Client: The target is ATP-dependent dethiobiotin synthetase BioD from Bacillota: MQTGLFITATDTDTGKTFITGAIAAAIKARGITVGVVKPVASGGTADSSGRLVSADATFLMLAAGMGEARRQQVNPVCLAPALTPAVAAVESGVTIDVAQLIGISRAMLACSAVTLIEGVGGITAPLWQDYLVADMMLALGLPGLLVTRPGLGTINHTVLTAKYASQRGIQLAGIIINRWPEERVTVRERSNLEYIERLTGLPVLGKFPAVPGVISDQTAMARLAVLAEKHLPIDHFIKLMTGGGCSADGNTAR

The starting minibinder is: SKTDAEKAAELARYRKEVEKVFAAGNFKKMSEEEHGKLNLTIPLAIYLAITLGDKAALAELKALNAQHIKESDKAERERKRRERRRR

A model of the two together, with the target as the first chain:
Amino acid sequence: MQTGLFITATDTDTGKTFITGAIAAAIKARGITVGVVKPVASGGTADSSGRLVSADATFLMLAAGMGEARRQQVNPVCLAPALTPAVAAVESGVTIDVAQLIGISRAMLACSAVTLIEGVGGITAPLWQDYLVADMMLALGLPGLLVTRPGLGTINHTVLTAKYASQRGIQLAGIIINRWPEERVTVRERSNLEYIERLTGLPVLGKFPAVPGVISDQTAMARLAVLAEKHLPIDHFIKLMTGGGCSADGNTAR
Amino acid sequence: SKTDAEKAAELARYRKEVEKVFAAGNFKKMSEEEHGKLNLTIPLAIYLAITLGDKAALAELKALNAQHIKESDKAERERKRRERRRR
Repeated sequence: MQTGLFITATDTDTGKTFITGAIAAAIKARGITVGVVKPVASGGTADSSGRLVSADATFLMLAAGMGEARRQQVNPVCLAPALTPAVAAVESGVTIDVAQLIGISRAMLACSAVTLIEGVGGITAPLWQDYLVADMMLALGLPGLLVTRPGLGTINHTVLTAKYASQRGIQLAGIIINRWPEERVTVRERSNLEYIERLTGLPVLGKFPAVPGVISDQTAMARLAVLAEKHLPIDHFIKLMTGGGCSADGNTAR
Repeated sequence: SKTDAEKAAELARYRKEVEKVFAAGNFKKMSEEEHGKLNLTIPLAIYLAITLGDKAALAELKALNAQHIKESDKAERERKRRERRRR
């Protein structure tokens, strides 16, 4: 069964990994087997054995309850330079096999009840040569979630990203606003929300608060799962992955 | 792009490789290189089985993937326990 969501963003630094992990943690807390994939990561650092590891992948694995044996299946490509993936690969002397990334993602979809696949950077980030995150979204054929922020410029970035996705035939199911300042919502935040929904034609499915501190253990992850249930429509996301979407049959996903 | 016959041959090759590693026995003796091969080869074989509509191969490969993960997680816990004792 190949059922999942693709998590993309308006840009780097929107909290895409945090939102993806929050959704995964909530699904896991319900006792549902959730898979996670970060196909390409840059800015990786060496662990004690000298192996490059992605902090993003580590966070997703913690959220999904995956042991270290699964790391390569979660994050097949990890690059040390903190650059856009296509550039980081050239700088590292690494060739990225995009067909392999699709295959590994499809295997996770087949082995989990639901799977969350996280992009890197924004929707037009190049993964290898001219192959973009958007191209991977089309190849996988999963409904997408767009993570954005509430700050200055968000209307422009969110509308441009959504329009680009629509023009490419990418199905976005909705928008998640990260770091929503619930305690200090002003006219600016309310107006941004209204314009984002009107100009994109997409629902804002959730507004997630800023969460202080480091989430690095299962106790903290369990608290994050509770917050995700409160602020995100987890039932709706599960339905998108299992009951309301296009076929989960990977036979047509090329 | 590969033909279905080419994909089937590749799937057979991957399955033989996976079977060879599993036949070597106890996962505690498996090298990091062998674990790495299984982490990559099994997913790719699963994808080929899906693409070819080979439901029997898919079911077998999913079971092997689950077994590999279980044994690898067990080996990782044992390694970490030994490392703590060296302190």

Consultant: All structures and effects on binding discussed here are computed predictions, not measurements.

Client: The first design makes the edit Tyr47→Asn in the binder's second helix, where the tyrosine rests against target Gly103 and Arg106. How does it fare?

Consultant: It is superior by the score and becomes the running best. Asn47 keeps the contact with Gly103 but lets go of Arg106, while binder Asn39 gains a hydrogen bond to target Gln73. A smaller side chain may let the helix settle more comfortably against the target.

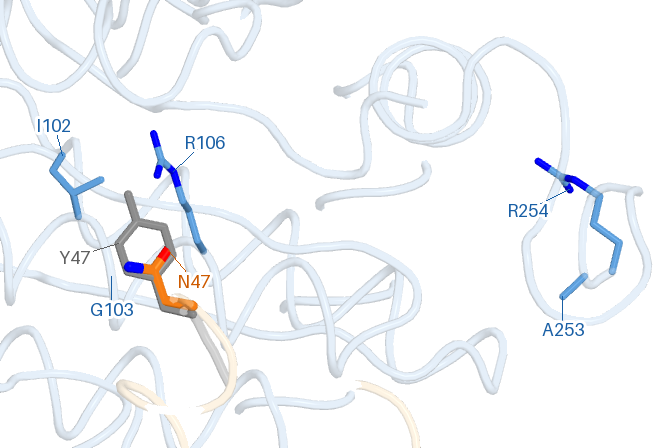
Tyr47→Asn near target Gly103 and Arg106, with the old side chain gray, the new one orange and target residues blue. In every panel, a dashed line is a polar contact in that particular model; only those that persist from model to model count as bonds in the text.

Client: What about Asn65→Gly with Ile69→Val, both in the third helix? Asn65 hydrogen-bonds to target Gln73, and Ile69 lies against target Arg70.

Consultant: The pair is predicted to impair binding and is dropped. Val69 still reaches Arg70, but Gly65 has no lasting contact. The missing hydrogen bond or glycine's tendency to loosen a helix could be responsible, though the effect of the valine cannot be separated out.

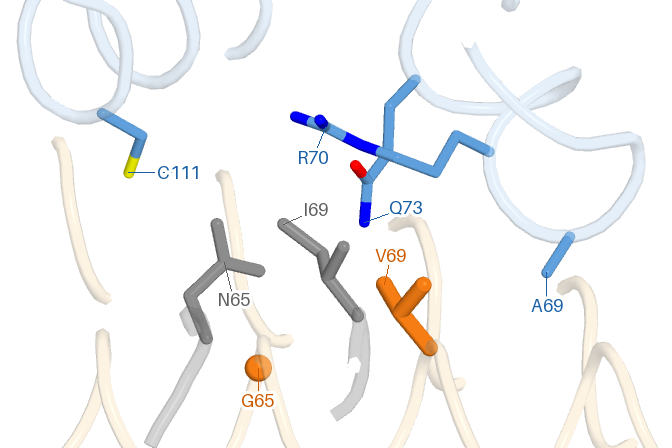
Asn65→Gly and Ile69→Val, with target Ala69, Arg70, Gln73 and Cys111.

Client: And Asn39→Asp with Ile69→Leu? Asn39, in the second helix, hydrogen-bonds to the target's Gln73 and Ala69 backbone, while binder Ile69 touches target Arg70.

Consultant: This design is inferior to the running best by the score. Asp39 trades those hydrogen bonds for contact with target Gln72, and Leu69 touches Gln73 as well as Arg70. Aspartate's side chain cannot donate a hydrogen bond to a backbone carbonyl, which may matter, but either edit could carry the cost.

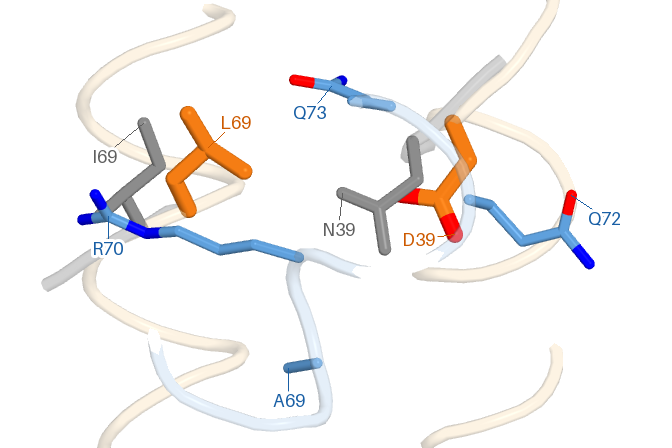
Asn39→Asp and Ile69→Leu, with target Ala69, Arg70, Gln72 and Gln73.

Client: Suppose the only edit is Asn65→Val, replacing a hydrogen-bond partner of target Gln73.

Consultant: That is predicted to impair binding, so Asn65 stays. Val65 touches target Cys111 instead. Among other shifts, binder Glu32 loses its salt bridge to target Arg51, and binder Asn39 loses its bond to the target Ala69 backbone. A nonpolar, beta-branched residue seems a poor substitute for the amide here.

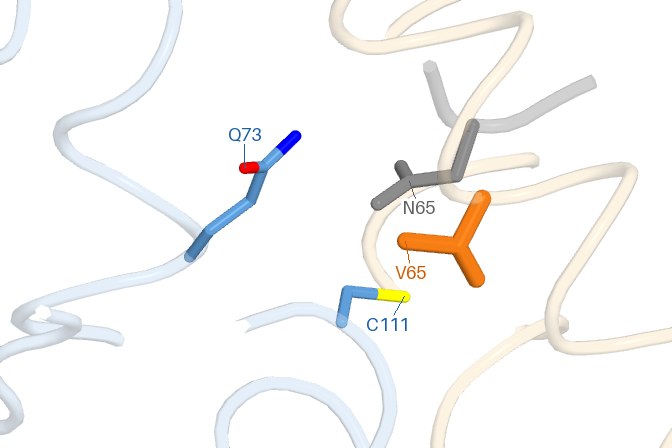
Asn65→Val beside target Gln73 and Cys111.

Client: How about Lys62→Gln with Ile69→Tyr? From the third helix, Lys62 hydrogen-bonds to the backbone of target Ala110, and Ile69 meets target Arg70.

Consultant: By the score it is far inferior, and it is set aside. The binder can no longer be placed reliably on the target, so there are no new contacts to interpret. Tyrosine might be too bulky beside Arg70, but that is a guess about a double edit.

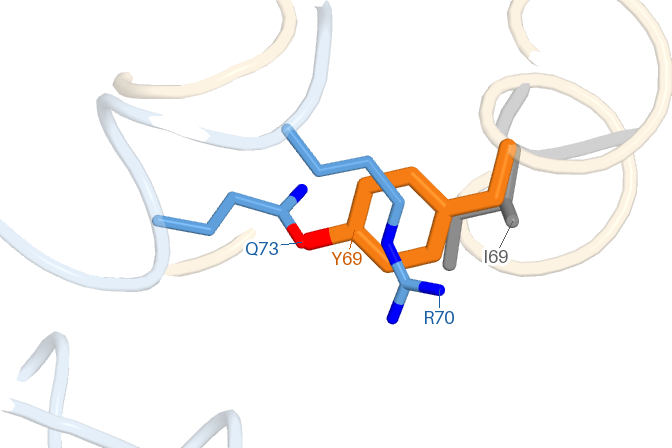
Ile69→Tyr, overlaid on the running best's pose, with target Arg70 and Gln73.

Client: Another design combines Ile46→Phe and Glu76→Tyr. Ile46, in the second helix, sits against target Ala107, and Glu76, in the third, just grazes target Glu68.

Consultant: These edits are predicted to impair binding severely, and neither is kept. Phe46 reaches target Ala107 and Ala110, and Tyr76 meets target Glu68 and Ala69. Some contacts form elsewhere, but binder Glu32 loses its salt bridge, Asn39 its bond to the target backbone, and Pro43 its contact with target Gln73. One or both rings may push the binder out of register.

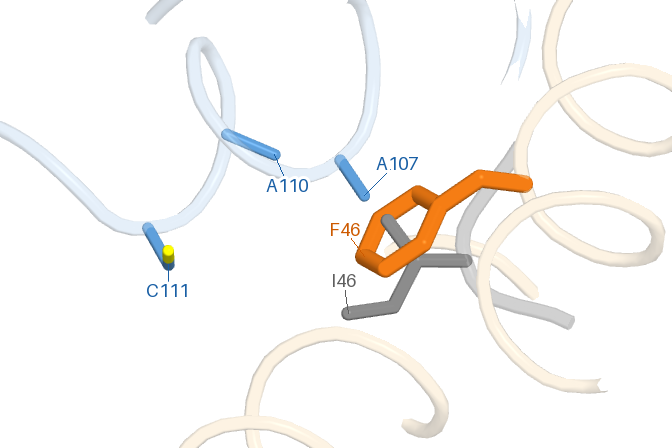
Ile46→Phe with target Ala107, Ala110 and Cys111.

Client: What does Phe22→Met do? That residue is in the first helix and has no persistent contact with the target.

Consultant: The score is essentially unchanged, and the running best keeps Phe22. Methionine does not engage the target either, which probably explains the indifference. Binder Ile69 picks up a contact with target Ala69, to no evident benefit.

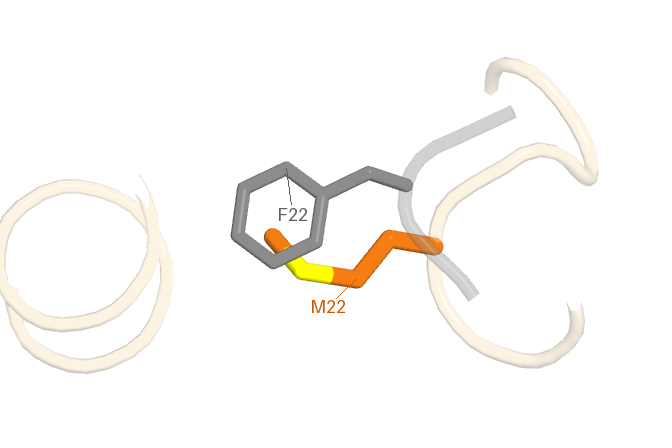
Phe22→Met, with no target residue near enough to be drawn.

Client: Now consider Asn47→Phe, where the asparagine touches target Gly103.

Consultant: A large impairment of binding is predicted, so the edit is discarded. Phe47 contacts target Gly103 and Arg106, just as the original tyrosine did. Both aromatic residues fare worse than asparagine, which suggests that a ring here props the helices apart, even though it touches more of the target.

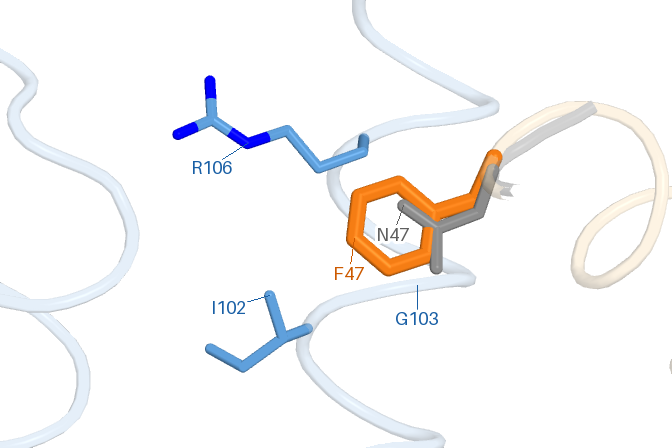
Asn47→Phe with target Ile102, Gly103 and Arg106.

Client: What if Ile46→Phe comes with Lys62→Ile? Ile46 contacts target Ala107, and Lys62 bonds to the backbone of target Ala110.

Consultant: The result is far inferior by the score, and the running best stands. No trustworthy arrangement of the complex emerges, so contacts cannot explain it. Both designs containing Phe46 do badly, hinting at limited room opposite Ala107, but neither tests that edit alone.

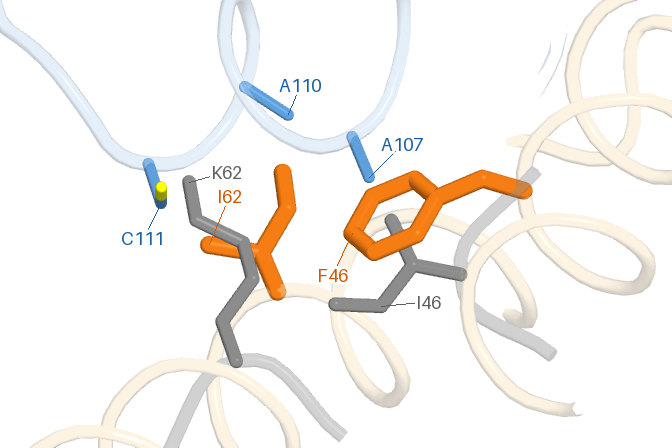
Ile46→Phe and Lys62→Ile, with target Ala107, Ala110 and Cys111.

Client: And Asp73→Pro, in the binder's third helix? The aspartate only brushes Gly67 in a target loop.

Consultant: It is predicted to impair binding greatly and is not carried forward. The binder's position on the target becomes uncertain. Since the aspartate made so little contact, the likelier cause is structural: proline lacks the backbone hydrogen that a helix needs and may kink this one.

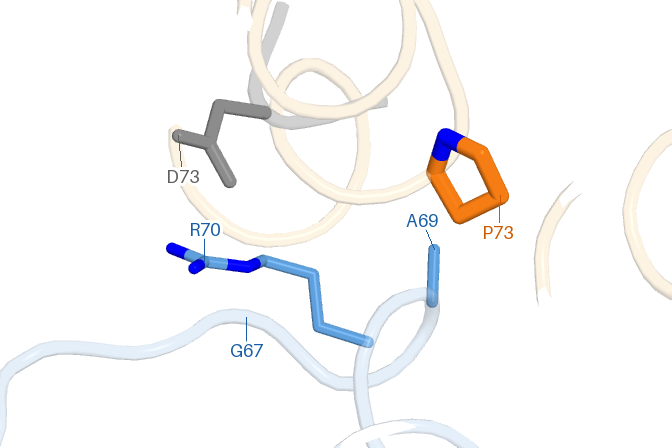
Asp73→Pro, overlaid on the running best's pose, with target Gly67, Ala69 and Arg70.

Client: How does Asn65→Leu compare, given the asparagine's hydrogen bond to target Gln73?

Consultant: It is inferior by the score, leaving Asn65 in place. Like valine, leucine gives up that bond and touches target Cys111. Leucine suits helices well, so the loss of polar character is a better common explanation for the results at position 65 than helix stability alone.

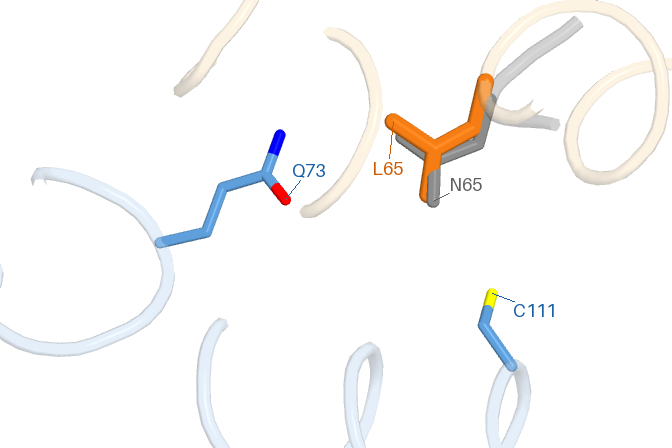
Asn65→Leu beside target Gln73 and Cys111.

Client: Take Pro43→Met, in the second helix. The proline nestles against target Gln73 and Ile104.

Consultant: This edit is predicted to improve binding greatly, and the design becomes the running best. Met43 keeps Gln73 and exchanges Ile104 for target Ala107 and Met108. Its long nonpolar side chain probably fills this largely hydrophobic patch better, and removing proline may also help the helix. The gain comes even though binder Asn65 loses its bond to Gln73 and binder Glu32 approaches the like charge of target Glu68.

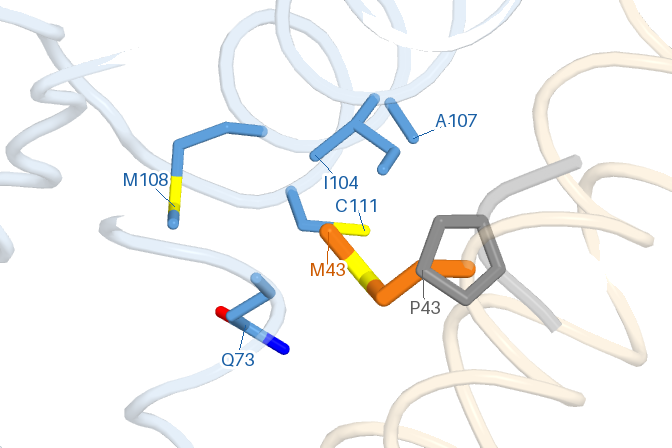
Pro43→Met among target Gln73, Ile104, Ala107, Met108 and Cys111.

Client: From there, what about Met43→Phe with Asn47→Gly? Met43 touches target Gln73, Ala107 and Met108, and Asn47 touches target Gly103.

Consultant: That design is superior by the score and takes over as the running best. Phe43 keeps methionine's partners and adds target Ile104 and Cys111, while Gly47 only skims Gly103 and Ala107. Binder Ile50 now meets target Arg106, and binder Asn65 regains its bond to Gln73. The ring plausibly fills the patch while glycine allows a close approach, but neither edit can be credited separately.

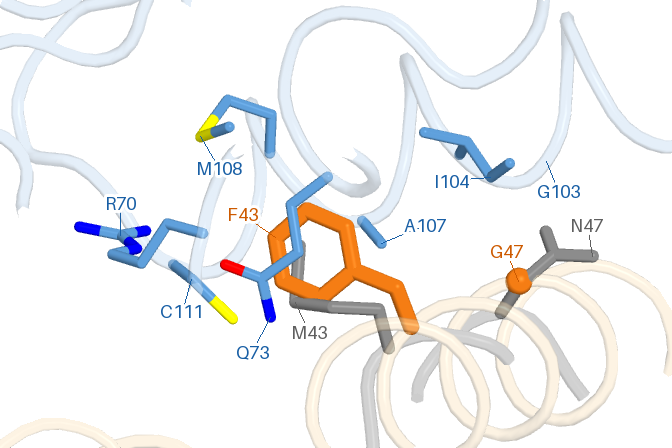
Met43→Phe and Asn47→Gly, with target Gln73, Gly103, Ile104, Ala107, Met108 and Cys111.

Client: What happens with Lys62→Met? The lysine lies against target Ala110 and hydrogen-bonds to its backbone.

Consultant: Predicted binding stays about the same, and Lys62 is retained. Met62 preserves the contact with Ala110 without the hydrogen bond. That bond therefore looks dispensable, at least when a long, flexible side chain remains.

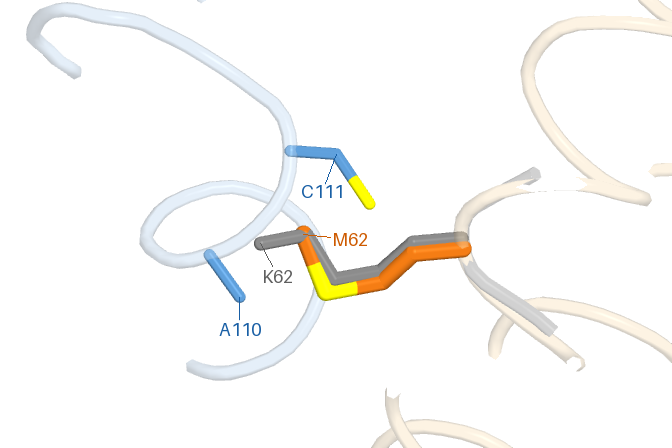
Lys62→Met beside target Ala110 and Cys111.

Client: And Asn39→Gly? The asparagine bonds to the backbone of target Ala69 and leans on target Gln73, to which its own backbone also bonds.

Consultant: By the score it is about level with the running best, which keeps Asn39. Gly39 retains only the backbone hydrogen bond to Gln73. In this setting, the side chain apparently adds little.

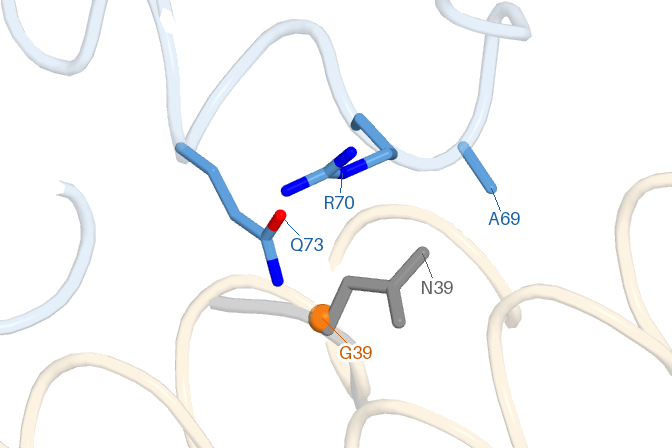
Asn39→Gly with target Ala69, Arg70 and Gln73.

Client: Which design is best overall?

Consultant: The one carrying Pro43→Phe and Tyr47→Gly relative to the start. It is far superior to the starting design by the score, and its interface is predicted with confidence. Its sequence is: SKTDAEKAAELARYRKEVEKVFAAGNFKKMSEEEHGKLNLTIFLAIGLAITLGDKAALAELKALNAQHIKESDKAERERKRRERRRR

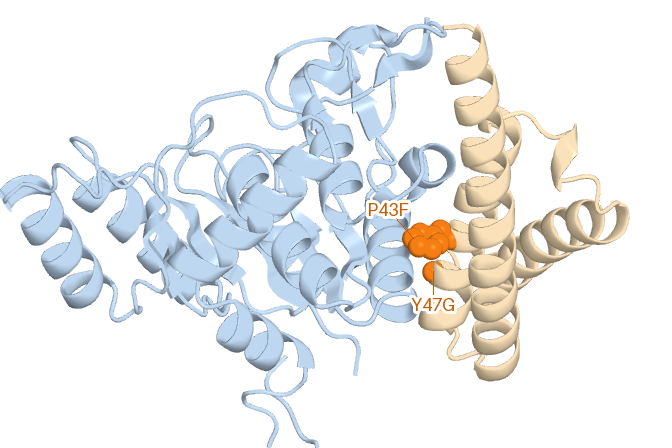
The whole final complex, with the target pale blue, the binder pale orange and the changed residues, Phe43 and Gly47, as orange spheres.

Client: So what does this target want from a binder?

Consultant: The predictions favor an interface carried by the binder's second and third helices, with a large hydrophobic side chain at position 43 reaching among target Gln73, Ile104, Ala107, Met108 and Cys111. At binder position 47, opposite target Gly103, they favor a small residue. At 65 they prefer asparagine, which can hydrogen-bond to Gln73, over valine or leucine.

Around these, the binder's Leu40, Leu44, Ile46, Ile50 and Ile69 supply aliphatic contacts, its Glu32 pairs with target Arg51, and its Glu76 bonds to the backbone of target Glu68. There is some freedom at binder positions 22 and 62, which accept methionine, and at 39, which accepts glycine.

The predictions argue against aromatic rings at 47 and proline at 73 in the third helix. Rings at binder positions 46, 69 and 76 also deserve caution, although that evidence comes only from paired edits.